The target is an archaeal transcriptional regulator of the ArsR family. The binder, an antibody Fv, was modelled against a site made of several helices and the strands beside them.

Target sequence: MSIEIDDDIIRKISELFLHSDAIKLLIALYGKEMALVSVAEEIAGKYAISILVKLKLARLYKVNRTIVIALTDKGRNISRAVWEIYSMWKGVKHATQAT

Starting design: VH: EVQLQQSGPELVKPGASVKMSCKASGYTSTNSYMHWVKQKPGQGLEWIGYINLYYGNTKYNEKFKGKATLTSDKSSSTAYMELSSLTSEDSAVYYCARDGSPEYWGQGTLVTVSA VL: DIVMTQSPATLSVTPGDRVSLSCRASQSDNFTLHWYRQKSHESPRLLIKYAIESVSGIPSRFSGSGSGSDFTLSINSVEPEDVGVYYCQNFLDFTLTFGSGTKLEIK

A model of the two together, with the target as the first chain:
């Protein structure tokens, strides 16, 4: 018996990880309810925003006369996983206390 | 502020190739994308593709695959576009434009293909 | 492929008029659209980003509205320097998809 791996899901994972700016934005948005799109642009550039929206990991919302970006439920779960990978690489796993 | 300086106009014969440049005055980072856009006289804007100035990866409008080749020199923040096998349909102004929703546009390079 | 449909193709107005330019996307997500103006013999200039956000240095008479697939650029009091072609542009598909343009003329 073999495990069936969905190639479309693998393509989405690959597409996400081809874009380091998108990964940066996912990490930056983790744990936030929303951020100004101007702040997201400063962090990761305008193209990262389009990638997360295309992959349905984030959405744009109007708040008064501005646009904010927020992670979707899927985006939040994936951003947590990406944050854990980042933390393992940095060598600071489970260092969650604020200073 | 970012400024984009494009190379000068080109008058070329059918069947030849032309290579034009676009130099950015600002810094290059991982989110520095250079788009190329075609505009025939009296017509609208048509996206050709982009190149990431830092990584060098490209994406093309399918219509321009085989026609346009995008390259860059990261150290000088300069992008290049080569158009091959020129025909009269390639006579246009070609703009470079920087960033993912391009905010900064070059002055355009006029290409005229004439026998 | 995303198709951007702009209407009207040409709009002739008198200075001081309030005008609205329409853009419909065949496929979109909320606010993944920018507006540009191109004056004769010039490169395009960004007017409105993310469908509604103002751009620094752009006169306040320009505003954007809409979401989903239907978007509007409004000029609340047209000035003679507003002559040009206005393009909407979708950026969702990691590409730039431009509409066919609306030409704004002064009577």
């Amino acid at each position: 018996m073999s495990i069936e791996i969905d190639d479309d899901i693998i393509r989405k994972i690959s597409e996400l990880f081809l874009h380091s700016d998108a990964i940066k934005l996912l990490i930056a948005l983790y744990g936030k309810e929303m951020a100004l799109v101007s702040v997201a642009e400063e962090i990761a550039g305008k193209y990262a925003i389009s990638i997360l929206v295309k992959l349905k990991l984030a959405r744009l919302y109007k708040v008064n006369r501005t646009i904010v970006i927020a992670l979707t439920d899927k985006g939040r779960n994936i951003s947590r996983a990406v944050w854990e990978i980042y933390s393992m690489w940095k060598g600071v796993k489970h260092a969650t206390q604020a200073t | 502020e970012v400024q984009l300086q494009q190379s000068g106009p080109e008058l070329v014969k059918p069947g030849a190739s032309v290579k034009m440049s676009c130099k950015a005055s600002g810094y290059t980072s991982t989110n520095s994308y250079m788009h190329w856009v075609k505009q025939k006289p009296g017509q609208g804007l048509e996206w050709i593709g982009y190149i990431n100035l830092y990584y060098g990866n490209t994406k093309y409008n399918e219509k321009f695959k085989g026609k346009a080749t995008l390259t860059s020199d990261k150290s000088s923040s300069t992008a290049y576009m080569e158009l091959s096998s020129l025909t009269s349909e390639d006579s246009a102004v070609y703009y470079c434009a920087r960033d993912g929703s391009p905010e900064y546009w070059g002055q355009g390079t006029l290409v005229t293909v004439s026998a | 492929d995303i198709v951007m449909t702009q209407s009207p193709a040409t709009l002739s107005v008198t200075p001081g008029d309030r005008v609205s330019l329409s853009c419909r996307a065949s496929q979109s997500d909320n606010f993944t659209l920018h507006w540009y103006r191109q004056k004769s013999h010039e490169s395009p200039r960004l007017l409105i980003k993310y469908a509604i956000e103002s751009v620094s240095g752009i006169p306040s008479r320009f505003s954007g509205s809409g979401s989903g697939s239907d978007f509007t650029l409004s000029i609340n009091s047209v000035e003679p320097e507003d002559v040009g072609v206005y393009y909407c542009q979708n950026f969702l598909d990691f590409t730039l998809t431009f509409g066919s343009g609306t030409k704004l003329e002064i009577k």

All structures and binding effects described here were predicted by computation, and none was measured. Binder residues carry the prefix H: (heavy chain) or L: (light chain), while target residues have no prefix. Numbering runs sequentially along each chain and follows no antibody scheme.

The helical part of the site presented Tyr47, Ser50, Ile51 and Val53 among the charged Glu41, Lys46 and Lys54. The strands contributed Leu60, Tyr61, Lys62 and Ile67. Each variant was made from, and compared with, the best design so far, called the incumbent.

## Variant 1

In H:Tyr33→Phe + H:Tyr50→Ser + L:Phe31→Tyr, both original tyrosines had rested on Tyr47, and L:Phe31 had covered Leu60, Tyr61, Lys62 and Ile67. Predicted binding was reduced. H:Phe33 kept Tyr47 and reached His19, but H:Ser50 made no lasting contact and L:Tyr31 lost Tyr61. Removing a ring beside Tyr47 may have hurt, though no substitution was isolated.

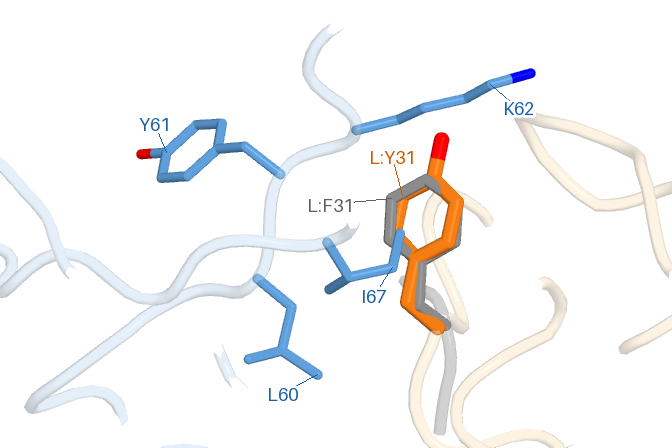
L:Phe31→Tyr beside Leu60, Tyr61, Lys62 and Ile67, with the old side chain gray, the new one orange and target residues blue. In every panel, a dashed line is a polar contact in that particular model; the discussion ignores those that don't recur across predictions.

## Variant 2

H:Tyr33→Phe + L:Phe31→Val + L:Tyr50→Leu altered the rings on Tyr47 and the strands. L:Tyr50 had touched Val37, Leu60 and Ile67 and hydrogen-bonded to Glu41. The modelled interaction got much weaker, and no reliable binding position emerged. The smaller aliphatic side chains probably could not cover the strands as the light-chain rings had.

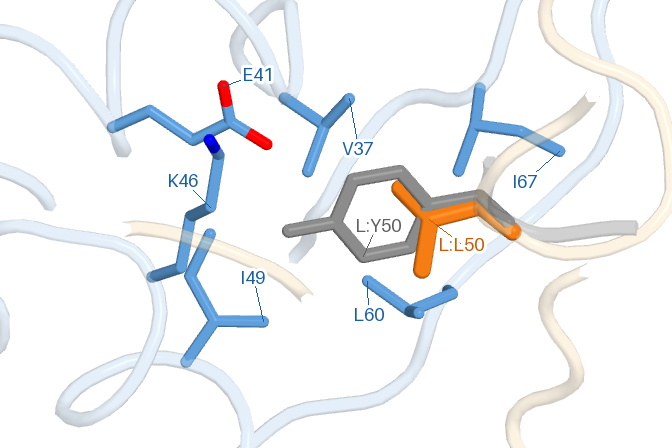
L:Tyr50→Leu near Val37, Glu41, Leu60 and Ile67, with the variant laid onto the earlier design's pose.

## Variant 3

Before H:Asn31→Gly + H:Gly100→Ala + L:Leu92→Ala, the asparagine lay against Ala44 and Gly45, the glycine grazed Tyr47, and the leucine met Val53 and Lys54. Predicted affinity was lower. The complex was too uncertain for contacts to be read, so lost packing and altered loop flexibility were only possible explanations.

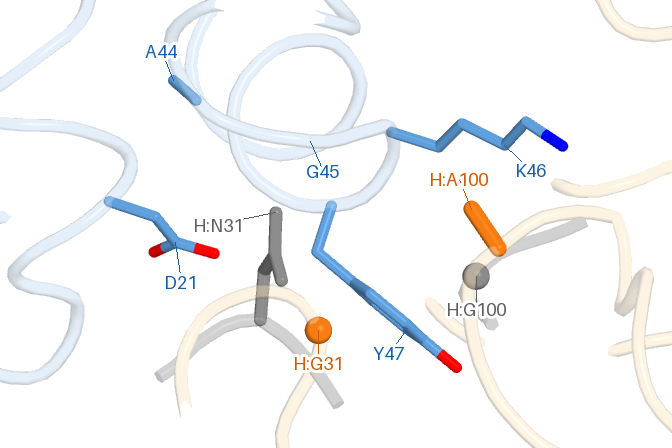
H:Asn31→Gly + H:Gly100→Ala near Asp21, Ala44, Gly45, Lys46 and Tyr47.

## Variant 4

L:Asn30→Asp changed a CDR-L1 residue that had only brushed Arg59 and Leu60. The variant was predicted to bind more tightly and became the incumbent. The aspartate packed against Val53, and the backbones of L:Phe91 and L:Asp93 gained hydrogen bonds to Ser50. A negative charge may have suited the neighborhood of Arg59, or helped CDR-L3 settle against the helix.

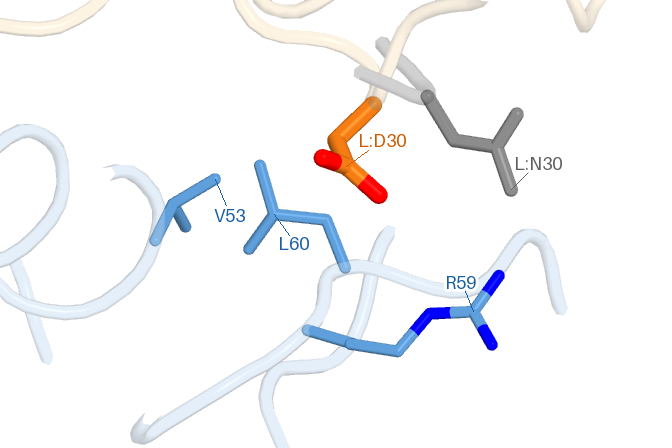
L:Asn30→Asp with Val53, Arg59 and Leu60.

## Variant 5

L:Phe31→Gln + L:Tyr50→Leu + L:Phe94→Ala replaced the rings over Leu60 and Ile67, along with one against Lys46 and Tyr47. Predicted binding fell sharply. L:Gln31 hardly reached the strands, L:Leu50 lost Glu41 and Leu60, and L:Ala94 lost Lys46. The salt bridge from L:Asp93 to Lys54 also disappeared. The combined loss of aromatic surface was a likely cause.

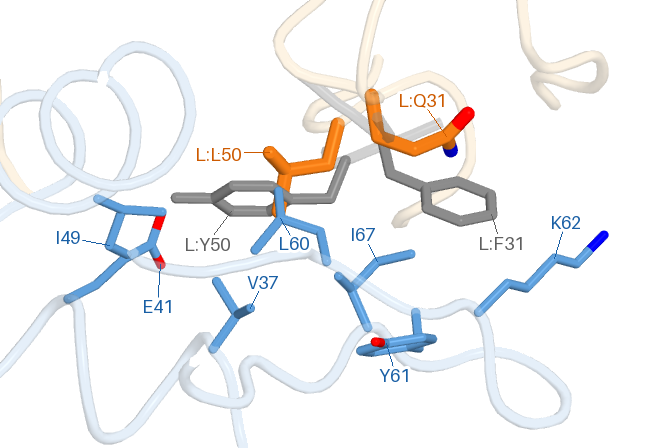
L:Tyr50→Leu + L:Phe31→Gln facing Val37, Glu41, Leu60, Tyr61, Lys62 and Ile67.

## Variant 6

The substitutions were L:Tyr50→Ile + L:Glu53→Tyr + L:Asp93→His. The tyrosine had spanned Val37, Glu41, Leu60 and Ile67, the glutamate had hydrogen-bonded to the Ile67 backbone, and the aspartate had paired with Lys54. Predicted affinity was far lower, and the binder could not be placed with confidence. Giving up a ring, a hydrogen bond and a salt bridge together was probably too costly.

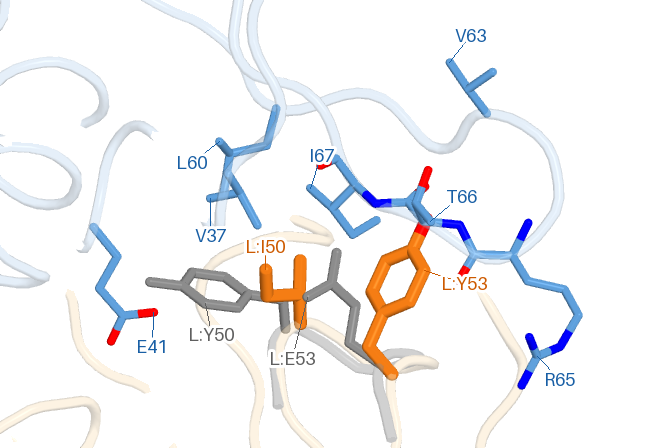
L:Tyr50→Ile + L:Glu53→Tyr near Val37, Glu41, Thr66 and Ile67, superimposed on the earlier design's pose.

## Variant 7

L:Phe94→Tyr added a hydroxyl to the CDR-L3 ring that lay against Lys46 and Tyr47. Predicted binding was essentially unchanged, and the incumbent stayed. The tyrosine contacted His19, Asp21, Tyr47 and Ile51, hydrogen-bonding to Asp21 and the Ala48 backbone. However, its own backbone bond to Ser50 was gone and H:Tyr33 left Tyr47, so gains and losses may have cancelled.

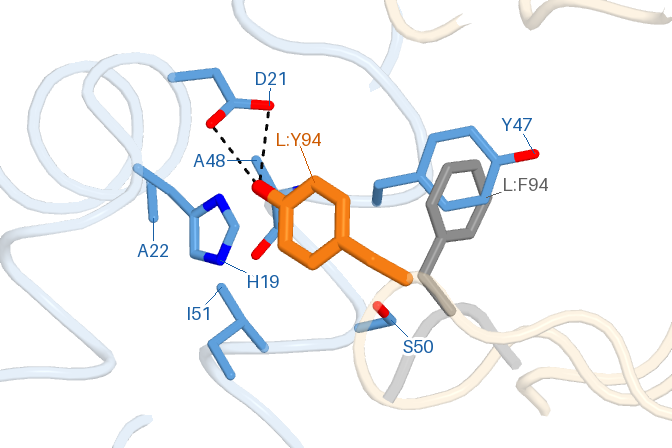
L:Phe94→Tyr among His19, Asp21, Tyr47, Ala48, Ser50 and Ile51.

## Variant 8

In L:Thr32→Leu + L:Glu53→Met + L:Phe94→Tyr, the threonine had scarcely reached Val53 and Leu60, the glutamate had met Thr66 and Ile67, and the phenylalanine had leaned on Lys46 and Tyr47. The modelled interaction got stronger, and all three substitutions were carried forward.

L:Leu32 fitted against Ser50, Val53 and Leu60, L:Met53 lay on Val37 and Ile67, and L:Tyr94 again bonded to Asp21. Since the tyrosine alone had been neutral, the gain plausibly came from better hydrophobic packing by the leucine, the methionine or both.

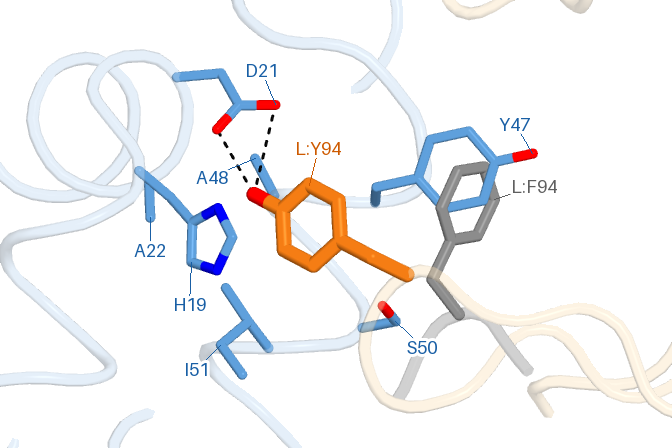
L:Phe94→Tyr with His19, Asp21, Tyr47 and Ile51.

## Variant 9

H:Tyr50→Met + L:Ile52→Tyr + L:Asp93→Thr replaced a tyrosine that by then had no stable contact, an isoleucine on Lys62 and Ile67, and the charged partner of Lys54. The combination was predicted to diminish binding. H:Met50 reached Tyr47 and L:Tyr52 kept the isoleucine's neighbors, while L:Thr93 touched Lys54 without a salt bridge. That missing charge pair was a plausible cause.

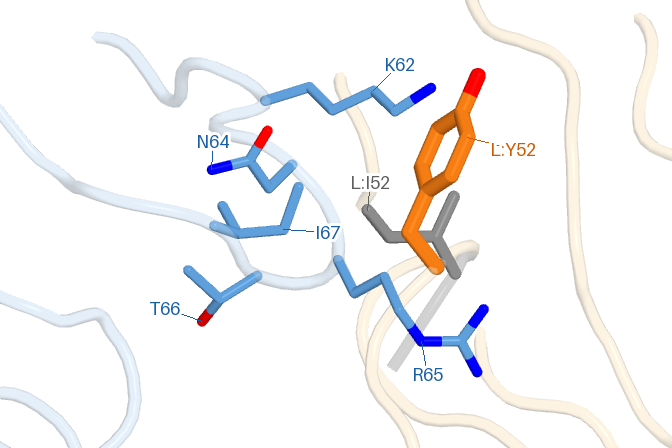
L:Ile52→Tyr beside Lys62, Asn64, Arg65, Thr66 and Ile67.

## Variant 10

L:Tyr94→Trp enlarged a ring that had touched His19, Tyr47 and Ile51 and hydrogen-bonded to Asp21. This variant was predicted to bind more weakly. Tryptophan kept the other neighbors but lost Asp21, and L:Phe91 no longer packed against Ser50. The bulky indole may have fitted this space poorly and disturbed the loop.

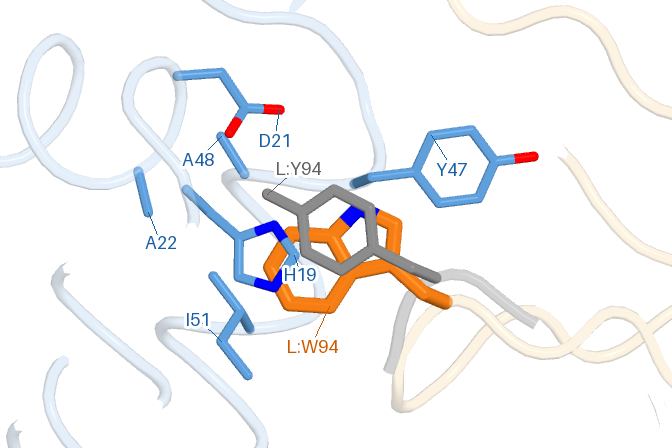
L:Tyr94→Trp among His19, Asp21, Tyr47 and Ile51.

## Variant 11

Before L:Leu32→Tyr + L:Ile52→Leu + L:Phe91→Tyr, the leucine sat on Ser50, Val53 and Leu60, the isoleucine on Lys62 and Ile67, and the phenylalanine on Lys46 and Ser50. Predicted binding was greatly reduced, with no dependable model of the complex. Larger side chains may have crowded the helix around Ser50, although the change at L:52 could also have contributed.

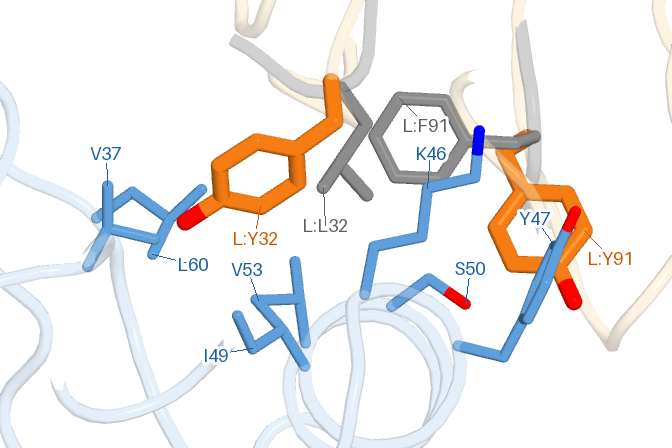
L:Leu32→Tyr + L:Phe91→Tyr near Lys46, Ser50, Val53 and Leu60, overlaid on the earlier design's pose.

## Variant 12

H:Asp99→Ser + L:Phe31→Tyr changed a CDR-H3 contact with Tyr47 and the ring covering the strands. Predicted affinity stayed about level, and neither substitution was kept. The serine touched Lys46 and Tyr47, and the tyrosine retained all of the phenylalanine's partners. The strands apparently tolerated the extra hydroxyl, with no sign of a benefit.

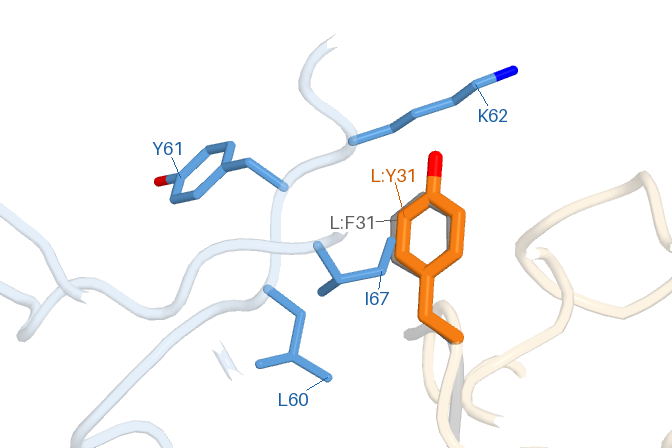
L:Phe31→Tyr over Leu60, Tyr61, Lys62 and Ile67.

## Variant 13

H:His35→Phe replaced a residue that both packed against Tyr47 and hydrogen-bonded to it. The modelled interaction was about as strong as before, and the histidine stayed. Phenylalanine made only glancing contact with Tyr47. The contacts did not explain why that loss cost so little.

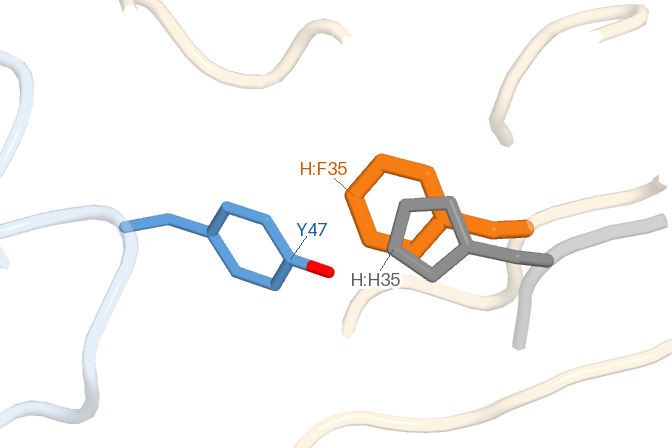
H:His35→Phe next to Tyr47.

## Variant 14

In H:Tyr55→Val + L:Tyr94→Ile, the heavy-chain tyrosine had just skimmed Ser20, while the light-chain one had contacted His19, Asp21, Tyr47 and Ile51. Predicted binding was improved, making this the incumbent.

H:Val55 had no persistent contact. L:Ile94 packed against Tyr47 and Ile51 and formed a backbone hydrogen bond to Ser50. Elsewhere, H:Tyr33 gained a hydrogen bond to His19, L:Tyr50 reached Leu60 and L:Leu92 reached Val53. The compact isoleucine may have let the surrounding loops sit more snugly.

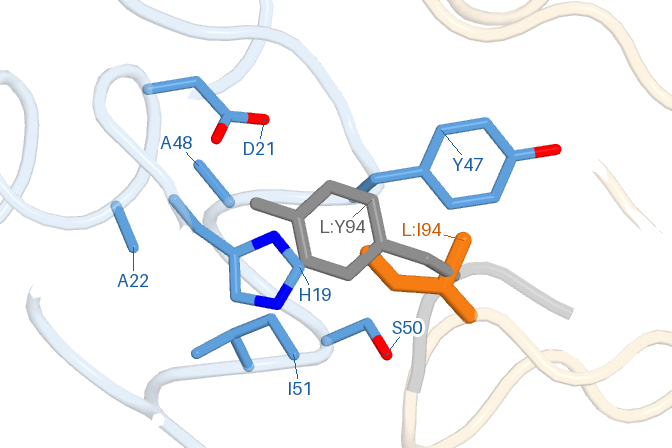
L:Tyr94→Ile with His19, Asp21, Tyr47, Ser50 and Ile51.

## Variant 15

H:Asp99→Met + L:Phe31→Tyr again changed the aspartate on Tyr47 and the ring on the strands. Predicted affinity dropped. L:Tyr31 kept the strand contacts, but H:Met99 hardly met Lys46 or Tyr47, and H:Tyr33 lost Asp21. Because the same tyrosine had been tolerated alongside H:Ser99, methionine was the likelier cause.

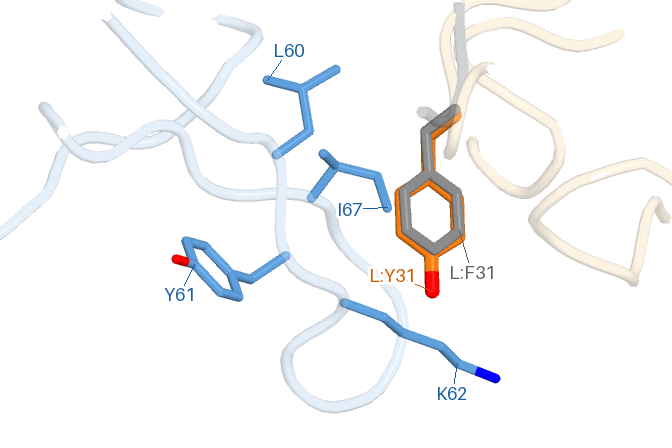
L:Phe31→Tyr against Leu60, Tyr61, Lys62 and Ile67.

## Variant 16

H:Tyr33→Ser shortened a side chain that had lain against His19, Asp21 and Tyr47, hydrogen-bonding to the histidine and aspartate. The substitution was predicted to diminish binding. Serine retained only a faint contact with Tyr47. Its hydroxyl presumably could not reach the polar partners without the ring to carry it there.

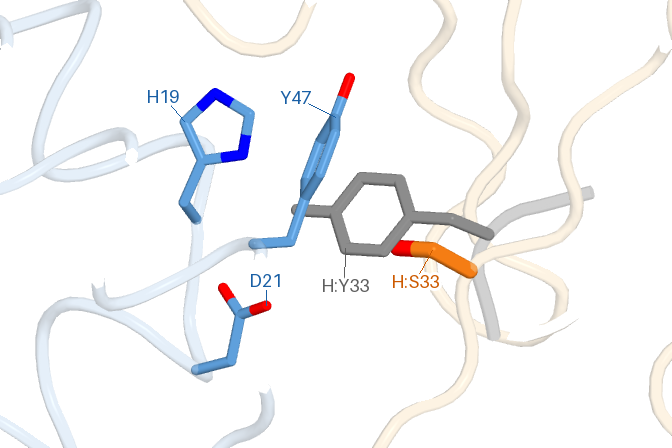
H:Tyr33→Ser facing His19, Asp21 and Tyr47.

## Variant 17

L:Ile94→Tyr put tyrosine back where isoleucine had touched Tyr47 and Ile51 and bonded through its backbone to Ser50. The modelled interaction got weaker. Tyrosine regained His19 and Asp21, but the Ser50 bond was lost, as was the packing of H:Tyr33 against Asp21. This single reversal supported isoleucine as a source of the gain in variant 14, perhaps because it left room for H:Tyr33.

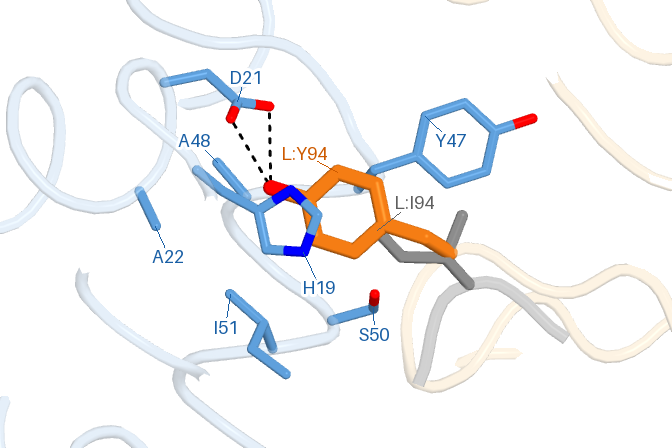
L:Ile94→Tyr among His19, Asp21, Tyr47, Ser50 and Ile51.

## Variant 18

H:His35→Tyr + L:Asp93→Met replaced the histidine bonded to Tyr47 and the aspartate that paired with Lys54 while lying near the like-charged Glu15. The variant was predicted to bind more weakly. H:Tyr35 touched Tyr47 without a hydrogen bond, and L:Met93 packed against Glu15, Ile51 and Lys54. As the histidine's bond had seemed dispensable in variant 13, the lost salt bridge was the more likely reason.

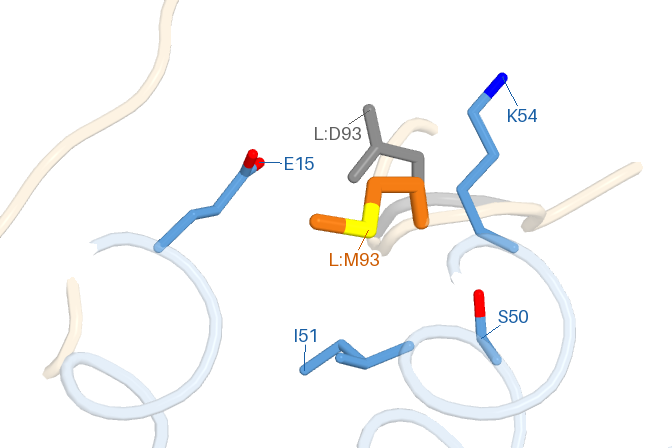
L:Asp93→Met beside Glu15, Ser50, Ile51 and Lys54.

## The final design

Variant 14 was the best overall and was predicted to bind far more tightly than the starting design. It carried H:Tyr55→Val + L:Asn30→Asp + L:Thr32→Leu + L:Glu53→Met + L:Phe94→Ile.

Final sequence: VH: EVQLQQSGPELVKPGASVKMSCKASGYTSTNSYMHWVKQKPGQGLEWIGYINLYVGNTKYNEKFKGKATLTSDKSSSTAYMELSSLTSEDSAVYYCARDGSPEYWGQGTLVTVSA VL: DIVMTQSPATLSVTPGDRVSLSCRASQSDDFLLHWYRQKSHESPRLLIKYAIMSVSGIPSRFSGSGSGSDFTLSINSVEPEDVGVYYCQNFLDITLTFGSGTKLEIK

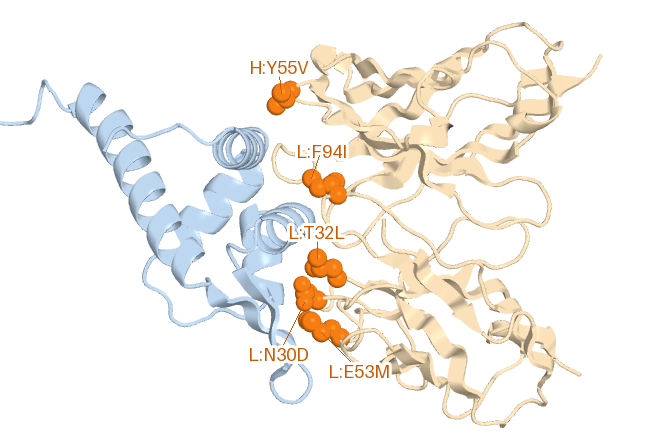
The whole final complex, with the target pale blue, the binder pale orange and the side chains that differ from the start shown as orange spheres.

## What the predictions favored

The light chain carried most of the modelled interface. Over Val37, Leu60 and Ile67, the predictions favored aromatic rings at L:31 and L:50, flanked by aliphatic side chains such as L:Leu32, L:Ile52 and L:Met53. These positions were only changed in combinations, so their individual shares remained uncertain.

Along the helix bearing Tyr47 and Ser50, single substitutions supported aspartate at L:30 and a compact hydrophobic residue at L:94, where isoleucine outranked tyrosine and tyrosine outranked tryptophan. The favored arrangement hydrogen-bonded the CDR-L3 backbone to Ser50 and kept an acidic L:93 opposite Lys54. Salt bridges from L:Lys49 to Glu41 and from H:Glu103 to Lys46 were also present, but never varied. On the heavy chain, the predictions favored a tyrosine at H:33 that reached His19, Asp21 and Tyr47, while H:35 tolerated phenylalanine.

The predictions argued against stripping the rings from L:31 and L:50, shortening H:33 or putting tryptophan at L:94. They also disfavored the combinations that neutralized L:93, enlarged L:Leu32 and L:Phe91 together, or placed methionine at H:99. A side chain that touched more of the target did not necessarily raise predicted affinity, probably because its gains could come at its neighbors' expense.